A binder for this site on a bacterial ATP phosphoribosyltransferase has to cover a mixed surface, where strands bearing aliphatic and aromatic side chains run into loops bearing both positive and negative charges. The chemical problem is to bury the greasy groups while leaving the charges and exposed backbone with partners or access to water. All structures and effects on binding described here are computed, not measured, and may be mistaken.

The target sequence is: MLARRIQSVQQAQERKYIVFHAPKSALERIAQKLPGAESPTILPLPGSSDKVAVHVVSSERVFWNTLETIQELGASSILVLPIEKMLE

The starting design, an 89-residue minibinder, is: SPPTLEELLALMRRVALERYGRPVDVEPAAPDLSGNIVALGFVADEDDDDDDAPAILIIAAYDPERDEVYIAEAPSVTRAQARRMLGLR

Computed backbone of the complex, before any changes:
């Protein structure tokens, strides 16, 4: 019973809500490297014609080398948040 | 079926009241470029409207690929920092 509760919390903690800024031209390459980035939320970034704010719910654990990789591809201002899945 | 924006806002308001005992200050969201639905807001001290004052960011989002609703929270942010990160003015 306790081990199942711990495992469920660990699985929930592995998925993250990730927010970053990126040029529109980099989105496809970033999506190829970031698990769960196939349907990102994309918001215009005020004052910029070529950059957007991108929100992704990761499909699995996201390691720091993944975050470093998307940064090299053009992601900046990266924020990683814990999430809760809510029932409708 | 996907939630409406109003349903996401209601969820966000409920979370703010249940967890922090305070209303949420909802930001108008621009339509996103991919057609997803997201609601954004802040829980802050209502007597302190300084952009550098601490706030709790709440995000309520629907992911149509997974048919799932999520809540994400970022305590220990300022309103100005959160607006810049999220693409708000």
């Amino acid at each position: 019973m306790l081990a199942r509760r711990i495992q469920s919390v660990q699985q929930a903690q592995e998925r993250k809500y990730i927010v970053f800024h990126a040029p529109k031209s980099a989105l496809e390459r970033i999506a190829q490297k970031l698990p769960g980035a196939e349907s990102p939320t994309i918001l215009p970034l005020p004052g910029s014609s070529d950059k957007v704010a991108v929100h992704v719910v990761s499909s699995e654990r996201v390691f720091w080398n993944t975050l470093e990789t998307i940064q090299e591809l053009g992601a900046s201002s990266i924020l990683v948040l814990p999430i809760e899945k809510m029932l409708e | 079926s996907p939630p409406t924006l109003e349903e996401l806002l209601a969820l966000m308001r409920r979370v703010a009241l249940e967890r922090y005992g305070r209303p949420v200050d909802v930001e108008p969201a621009a339509p996103d470029l991919s057609g997803n639905i997201v609601a954004l807001g802040f829980v802050a001290d209502e007597d302190d409207d300084d952009d550098d004052a601490p706030a709790i960011l709440i995000i309520a989002a629907y992911d149509p690929e997974r048919d799932e609703v999520y809540i994400a929270e970022a305590p220990s942010v300022t309103r100005a920092q959160a607006r810049r990160m999220l693409g708000l003015r």

Trial 1 changes the binder's tyrosine 70 to arginine. The tyrosine, on the third strand, rests against the target's Val57 and Ile83. The replacement is predicted to be harmful and is dropped. Arg70 forms a salt bridge with target Glu38, but it leaves Val57 and sits near the like charge of Arg15, whose salt bridge with binder Glu68 disappears. The new ion pair apparently cannot make up for the missing ring.

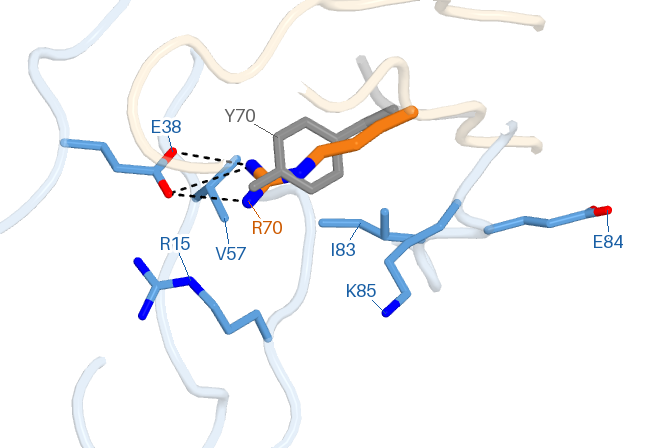
Tyrosine 70 to arginine near target Arg15, Glu38, Val57 and Ile83, with the old side chain gray, the new one orange and target residues blue. Only one of the repeated predictions is pictured each time, with dashes for its possible hydrogen bonds; the text counts only contacts that most of the models share.

Trial 2 combines tyrosine 62 to alanine with aspartate 67 to glutamate, at strand positions with no lasting contact with the target. The pair is predicted to be harmless but offers no gain, and is not kept. Neither new side chain engages the target, which probably explains the tolerance.

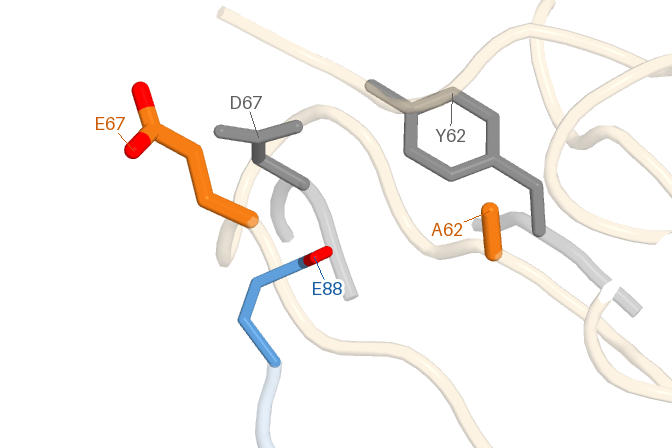
Tyrosine 62 to alanine and aspartate 67 to glutamate, with target Glu88.

Trial 3 takes arginine 89 to isoleucine at the binder's C terminus, where the arginine leans on target Pro46. The prediction is a harmless change, and the working design stays as it is. Ile89 only grazes the proline, suggesting that this peripheral contact contributes little.

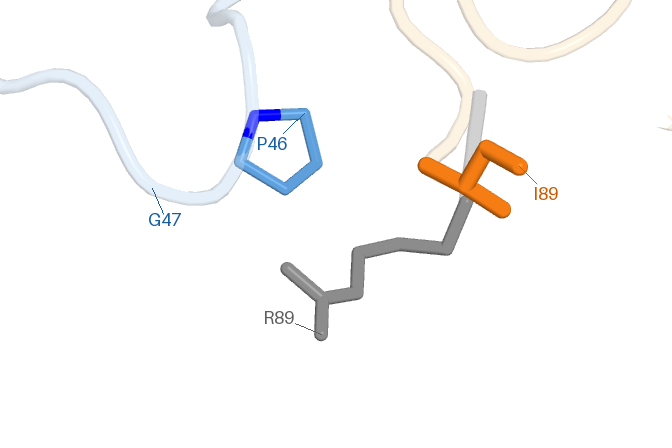
Arginine 89 to isoleucine beside target Pro46 and Gly47.

In trial 4 the replacement is arginine 19 to asparagine, in the first helix, where the arginine forms a salt bridge with target Glu84. Predicted to be harmful, it is discarded. Short, neutral Asn19 finds no steady partner, and binder Ser34 also loses its hydrogen bond to the backbone of target Pro40. The arginine's reach and charge both seem to matter.

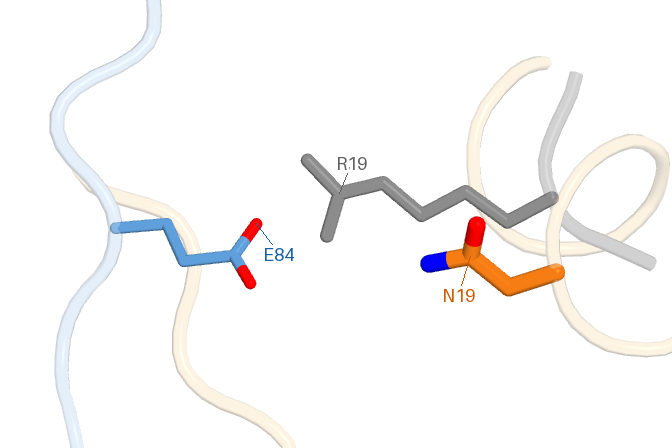
Arginine 19 to asparagine, with target Glu84.

Trial 5 changes arginine 84 to asparagine in the binder's second helix, at a residue that makes a backbone hydrogen bond with target His21. This is predicted to be harmless, though it is not adopted. Asn84 retains the bond and packs against the histidine, while gains and losses elsewhere may roughly cancel. A bond made through the main chain need not depend on the side chain.

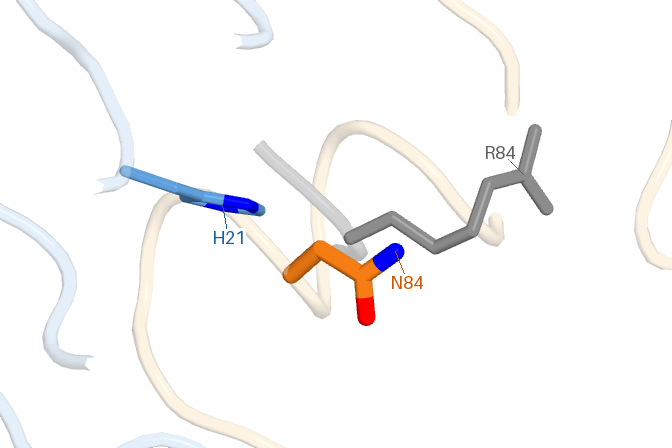
Arginine 84 to asparagine next to target His21.

Trial 6 tests alanine 74 to serine, where the third strand meets target Leu81. The replacement is predicted to be harmless, and alanine stays. Ser74 has only a faint contact with the leucine, and binder Leu33 stops packing against target Ile42. Such a small patch of nonpolar contact may have little to lose.

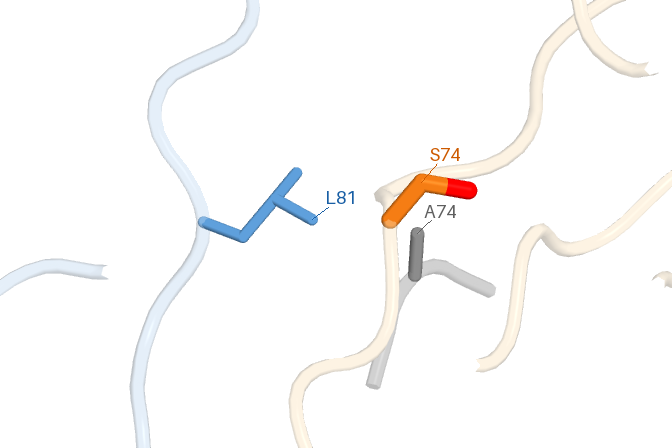
Alanine 74 to serine beside target Leu81.

Trial 7 changes valine 69 to proline, in the third strand, whose backbone here hydrogen-bonds to that of target Met86. A harmful effect is predicted, so valine is retained. Pro69 still makes the bond, and the contacts do not explain the result. Proline lacks an amide hydrogen and restricts the main chain, so it may strain the strand.

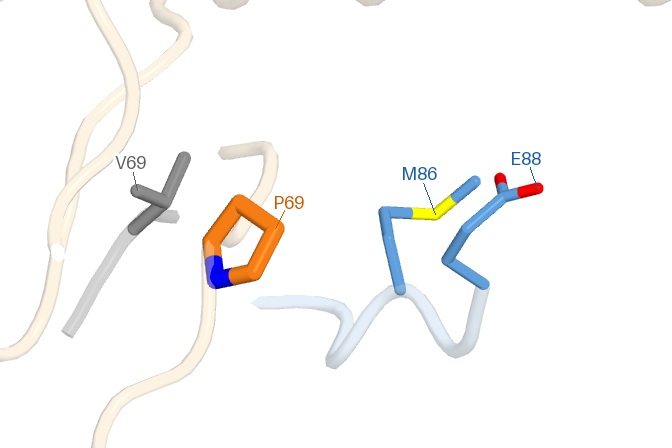
Valine 69 to proline, with target Met86 and Glu88.

Trial 8 makes the replacement leucine 33 to isoleucine, in a binder loop that both packs against target Ile42 and hydrogen-bonds to its backbone. It is predicted to be harmless and is set aside. Ile33 holds neither contact steadily, and binder Met85 loses its backbone bond with target His21. The tolerance is hard to account for, unless these contacts bear little of the load.

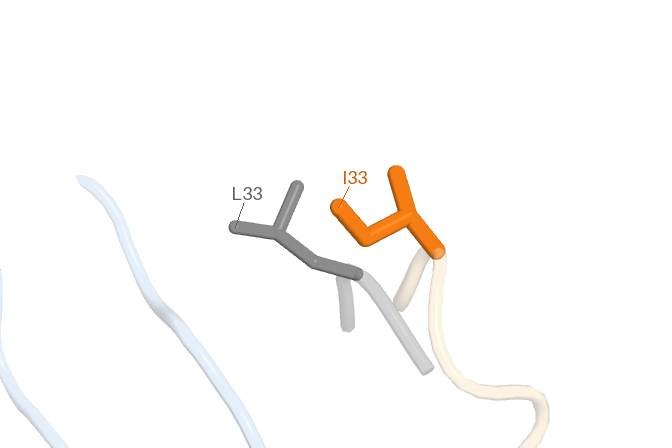
Leucine 33 to isoleucine, with the old binder laid onto the new pose and no target residue close enough to draw.

Trial 9 pairs glutamate 73 to methionine with leucine 86 to isoleucine. The glutamate, on the third strand, lies near the like charge of target Glu84, and the leucine, in the second helix, touches target Val19 and His55. Together they are predicted to be harmless, and neither is carried forward. Met73 brushes Leu81 and Pro82, while Ile86 trades its packing for a backbone hydrogen bond with His55. Relief of repulsion may offset lost packing, but the effects cannot be separated.

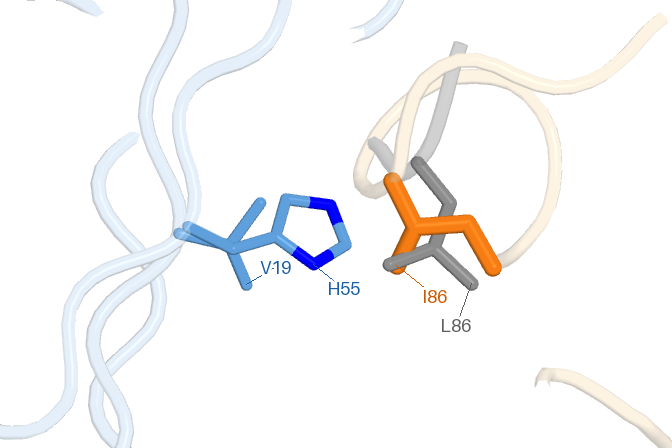
Leucine 86 to isoleucine, with target Val19 and His55.

Trial 10 changes leucine 40 to glutamine on the first strand, where the leucine has no consistent target contact. The replacement is predicted to be helpful and enters the working design. Gln40 itself just reaches target Leu43 and His55. However, binder Asn36, Ile59 and Ala61 gain packing against target Thr41, His55 and Tyr17, respectively, while binder Leu86 leaves Val19. The benefit may come from a closer seating of the binder's sheet.

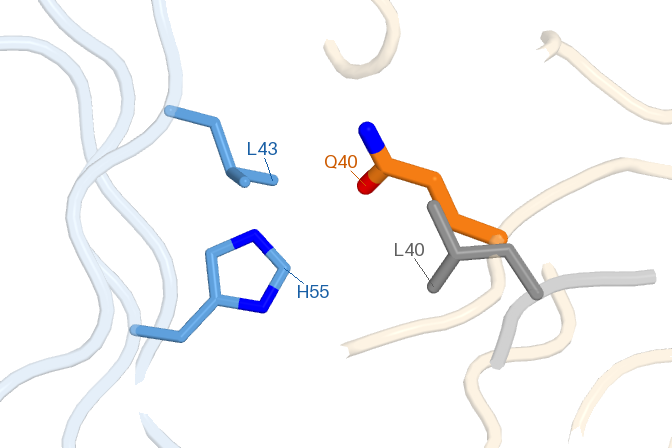
Leucine 40 to glutamine near target Leu43 and His55.

Trial 11 applies tyrosine 70 to arginine to this new working design, in which the tyrosine hydrogen-bonds to target Arg15 and packs against Val57, Ile83 and Lys85. The change is predicted to be harmful and is rejected. Arg70 keeps Val57 and Ile83 and pairs with Glu38, but a hydrogen bond to Arg15 gives way to likely repulsion. Binder Asp63 also comes close to the like charge of Glu38.

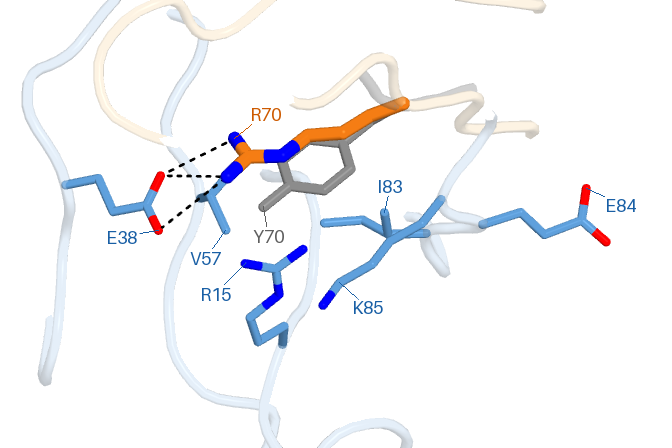
Tyrosine 70 to arginine among target Arg15, Glu38, Val57, Ile83 and Lys85.

Trial 12 takes valine 26 to histidine, at a loop position that makes no regular contact with the target. This is predicted to be helpful, and His26 joins Gln40 in the working design. The histidine has no steady target contact either, and binder Val38 loses its packing against target Thr41. The contacts offer no explanation, though an effect on the binder's own conformation is possible.

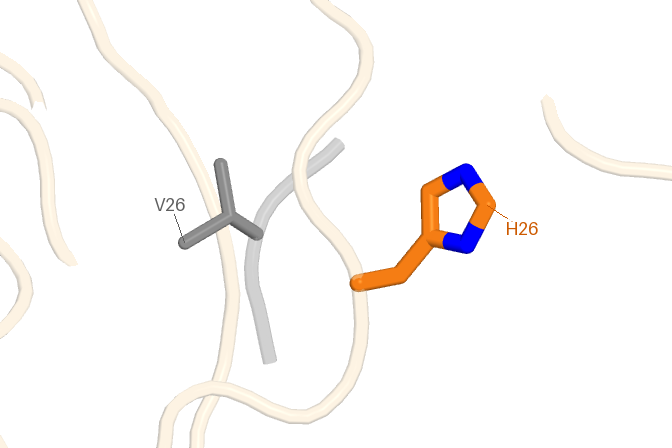
Valine 26 to histidine, with no target residue close enough to draw.

Trial 13 tests tyrosine 70 to arginine with His26 present, the tyrosine still touching target Arg15, Val57, Ile83 and Lys85. The prediction is that it is harmful, and the tyrosine stays. Arg70 now contacts only Ile83, although binder Val77 picks up target Leu79. With no close approach to Arg15 this time, losing the tyrosine's fit seems a more general explanation than repulsion alone.

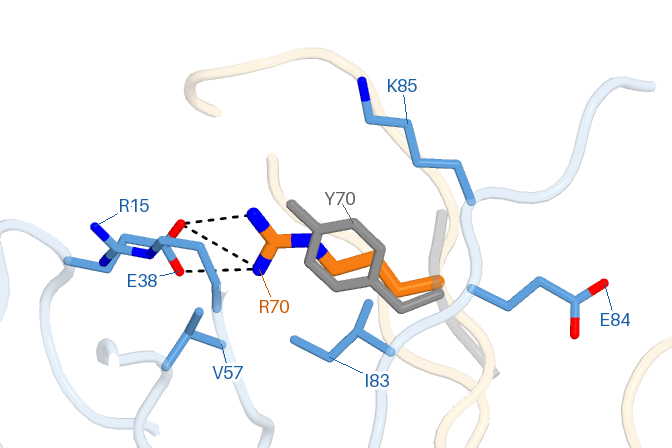
Tyrosine 70 to arginine, with target Arg15, Val57, Ile83 and Lys85.

Trial 14 combines valine 69 to glutamate with tyrosine 70 to phenylalanine. The valine now packs against target Met86 as well as bonding to its backbone, and the tyrosine has the same partners as before. The combination is predicted to be harmful and is not kept. Glu69 preserves the backbone bond but loses the packing. Phe70 touches Tyr17, Val57 and Ile83 but has no hydroxyl for Arg15, which gains a salt bridge with binder Asp63. Either replacement, or both, could be responsible.

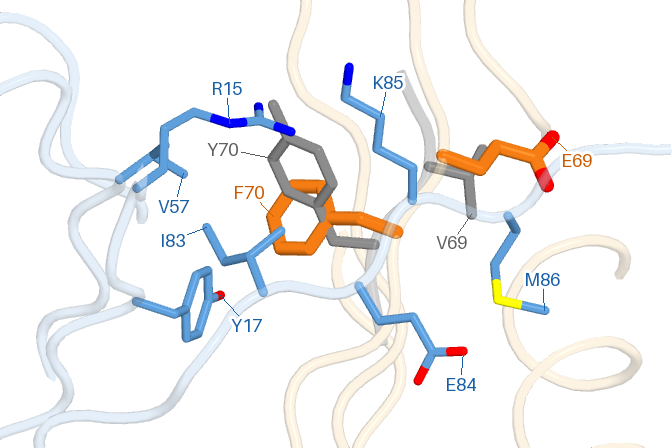
Valine 69 to glutamate and tyrosine 70 to phenylalanine, with target Arg15, Tyr17, Val57, Ile83 and Met86.

Trial 15 changes glutamate 68 to leucine on the third strand, where the glutamate forms salt bridges with target Arg15 and Lys85 and packs along the lysine. This replacement is predicted to be very harmful and is discarded. Leu68 keeps only the packing. The large penalty probably arises because two neighboring positive charges lose their shared counterion at once.

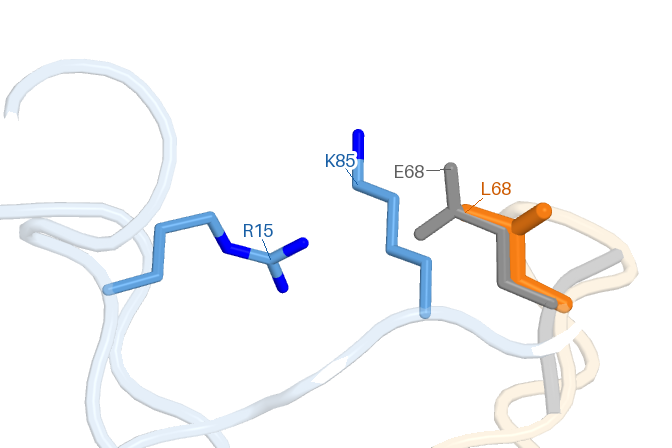
Glutamate 68 to leucine beside target Arg15 and Lys85.

Trial 16 joins aspartate 25 to glutamine with tyrosine 70 to arginine. The aspartate lies in a loop without a steady target partner, whereas the tyrosine contacts target Arg15, Val57, Ile83 and Lys85. Predicted to be harmful, the pair is dropped. Gln25 finds no partner, and Arg70 again bridges to Glu38 while approaching Arg15. Several packing contacts appear elsewhere, to no net benefit. The arginine is the likelier cause, given its predicted effect alone.

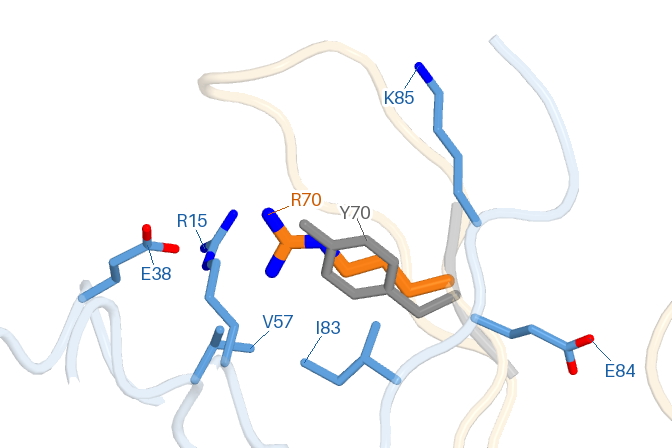
Tyrosine 70 to arginine, with target Arg15, Glu38, Val57 and Ile83.

In trial 17 the replacement is isoleucine 71 to lysine. This third-strand residue hydrogen-bonds to the backbone of target Glu84 and packs against Met86. A harmful outcome is predicted, and isoleucine remains. Lys71 keeps both contacts and even adds a salt bridge with Glu84, so the contacts alone do not account for the loss. Lysine may pay for being partly buried, and it supports a strand less well than branched isoleucine.

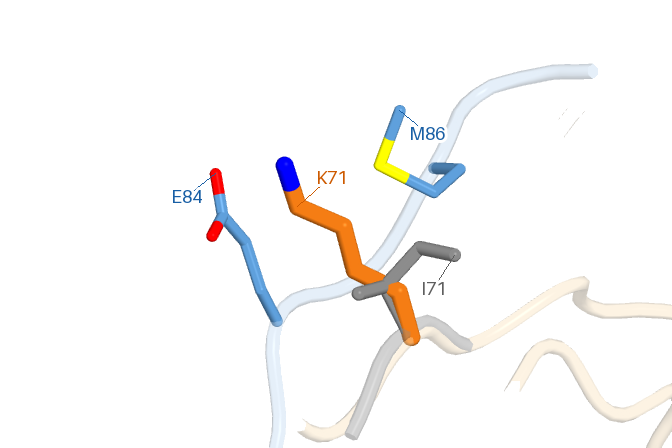
Isoleucine 71 to lysine next to target Glu84 and Met86.

Trial 18 changes glycine 87 to methionine in the binder's C-terminal loop, which lightly touches target Leu45 and Pro46 here. The replacement is predicted to be harmful and is left out. Met87 packs against Leu43, Leu45, Pro46 and Ala53, so a shortage of contact is not the evident problem. The turn after the helix may need a backbone conformation that glycine adopts most easily.

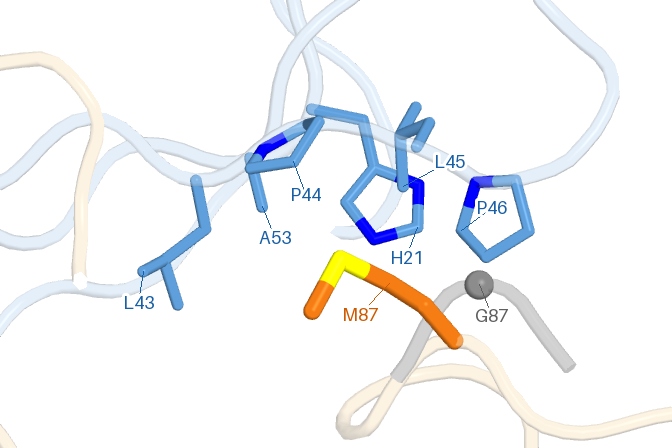
Glycine 87 to methionine near target Leu43, Leu45, Pro46 and Ala53.

Trial 19 combines glutamate 65 to valine with alanine 72 to valine. The glutamate, in a loop, by now only skims target Ser39, while the alanine, on the third strand, meets target Tyr17 and Leu81. The pair is predicted to be helpful, and both are kept. Val65 packs against Glu38, Val72 retains the alanine's partners, and binder Asn36 gains hydrogen bonds to target Ser39 and the backbone of Pro40. Removing an acid near Glu38 and filling a hydrophobic patch more fully are both plausible reasons, but neither replacement is tested alone.

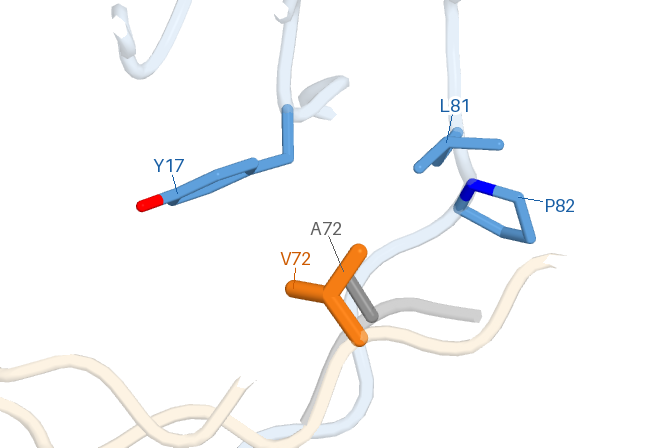
Alanine 72 to valine, with target Tyr17, Leu81 and Pro82.

The best design overall carries leucine 40 to glutamine, valine 26 to histidine, glutamate 65 to valine and alanine 72 to valine. It is predicted to bind far better than the starting design, and its interface is modelled with confidence.

Its sequence is: SPPTLEELLALMRRVALERYGRPVDHEPAAPDLSGNIVAQGFVADEDDDDDDAPAILIIAAYDPVRDEVYIVEAPSVTRAQARRMLGLR

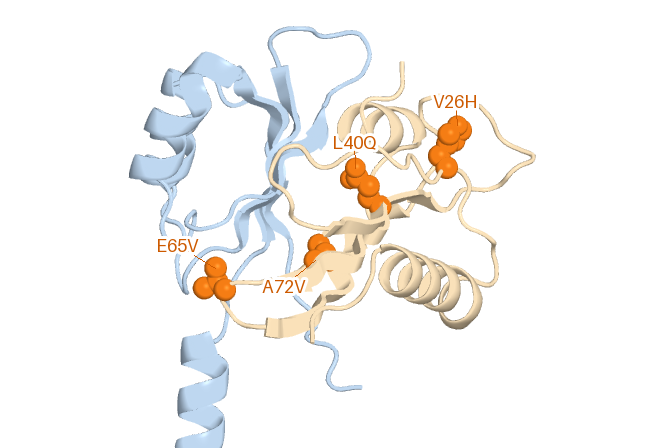
The whole final complex, with the target pale blue, the binder pale orange and side chains that differ from the start as orange spheres.

The predictions favor an interface built on the binder's third strand, with backbone hydrogen bonds to target Glu84 and Met86. Along that strand they favor an acid at position 68 for target Arg15 and Lys85, and tyrosine at 70, which can both cover Val57 and Ile83 and hydrogen-bond to Arg15. Branched hydrophobic residues suit positions 69 and 71, beside target Met86. In the first helix, arginine at 19 supplies a long, positive partner for target Glu84.

Around this core, the predictions favor valines at 65 and 72, taken together, against target Glu38 and the patch formed by Tyr17 and Leu81. They also favor glutamine at 40 and histidine at 26, whose effects seem indirect. Binder Ser34 and Asn36 hydrogen-bond to the target segment from Ser39 to Ile42, although neither is varied here.

The changes predicted to be worth avoiding are, above all, leucine in place of the acid at 68, and then a positive charge at 70 or 71, proline at 69, a short neutral residue at 19 and a bulky one in place of Gly87. In these models, an extra salt bridge or more packing does not help by itself when it displaces a residue that already suits its surroundings.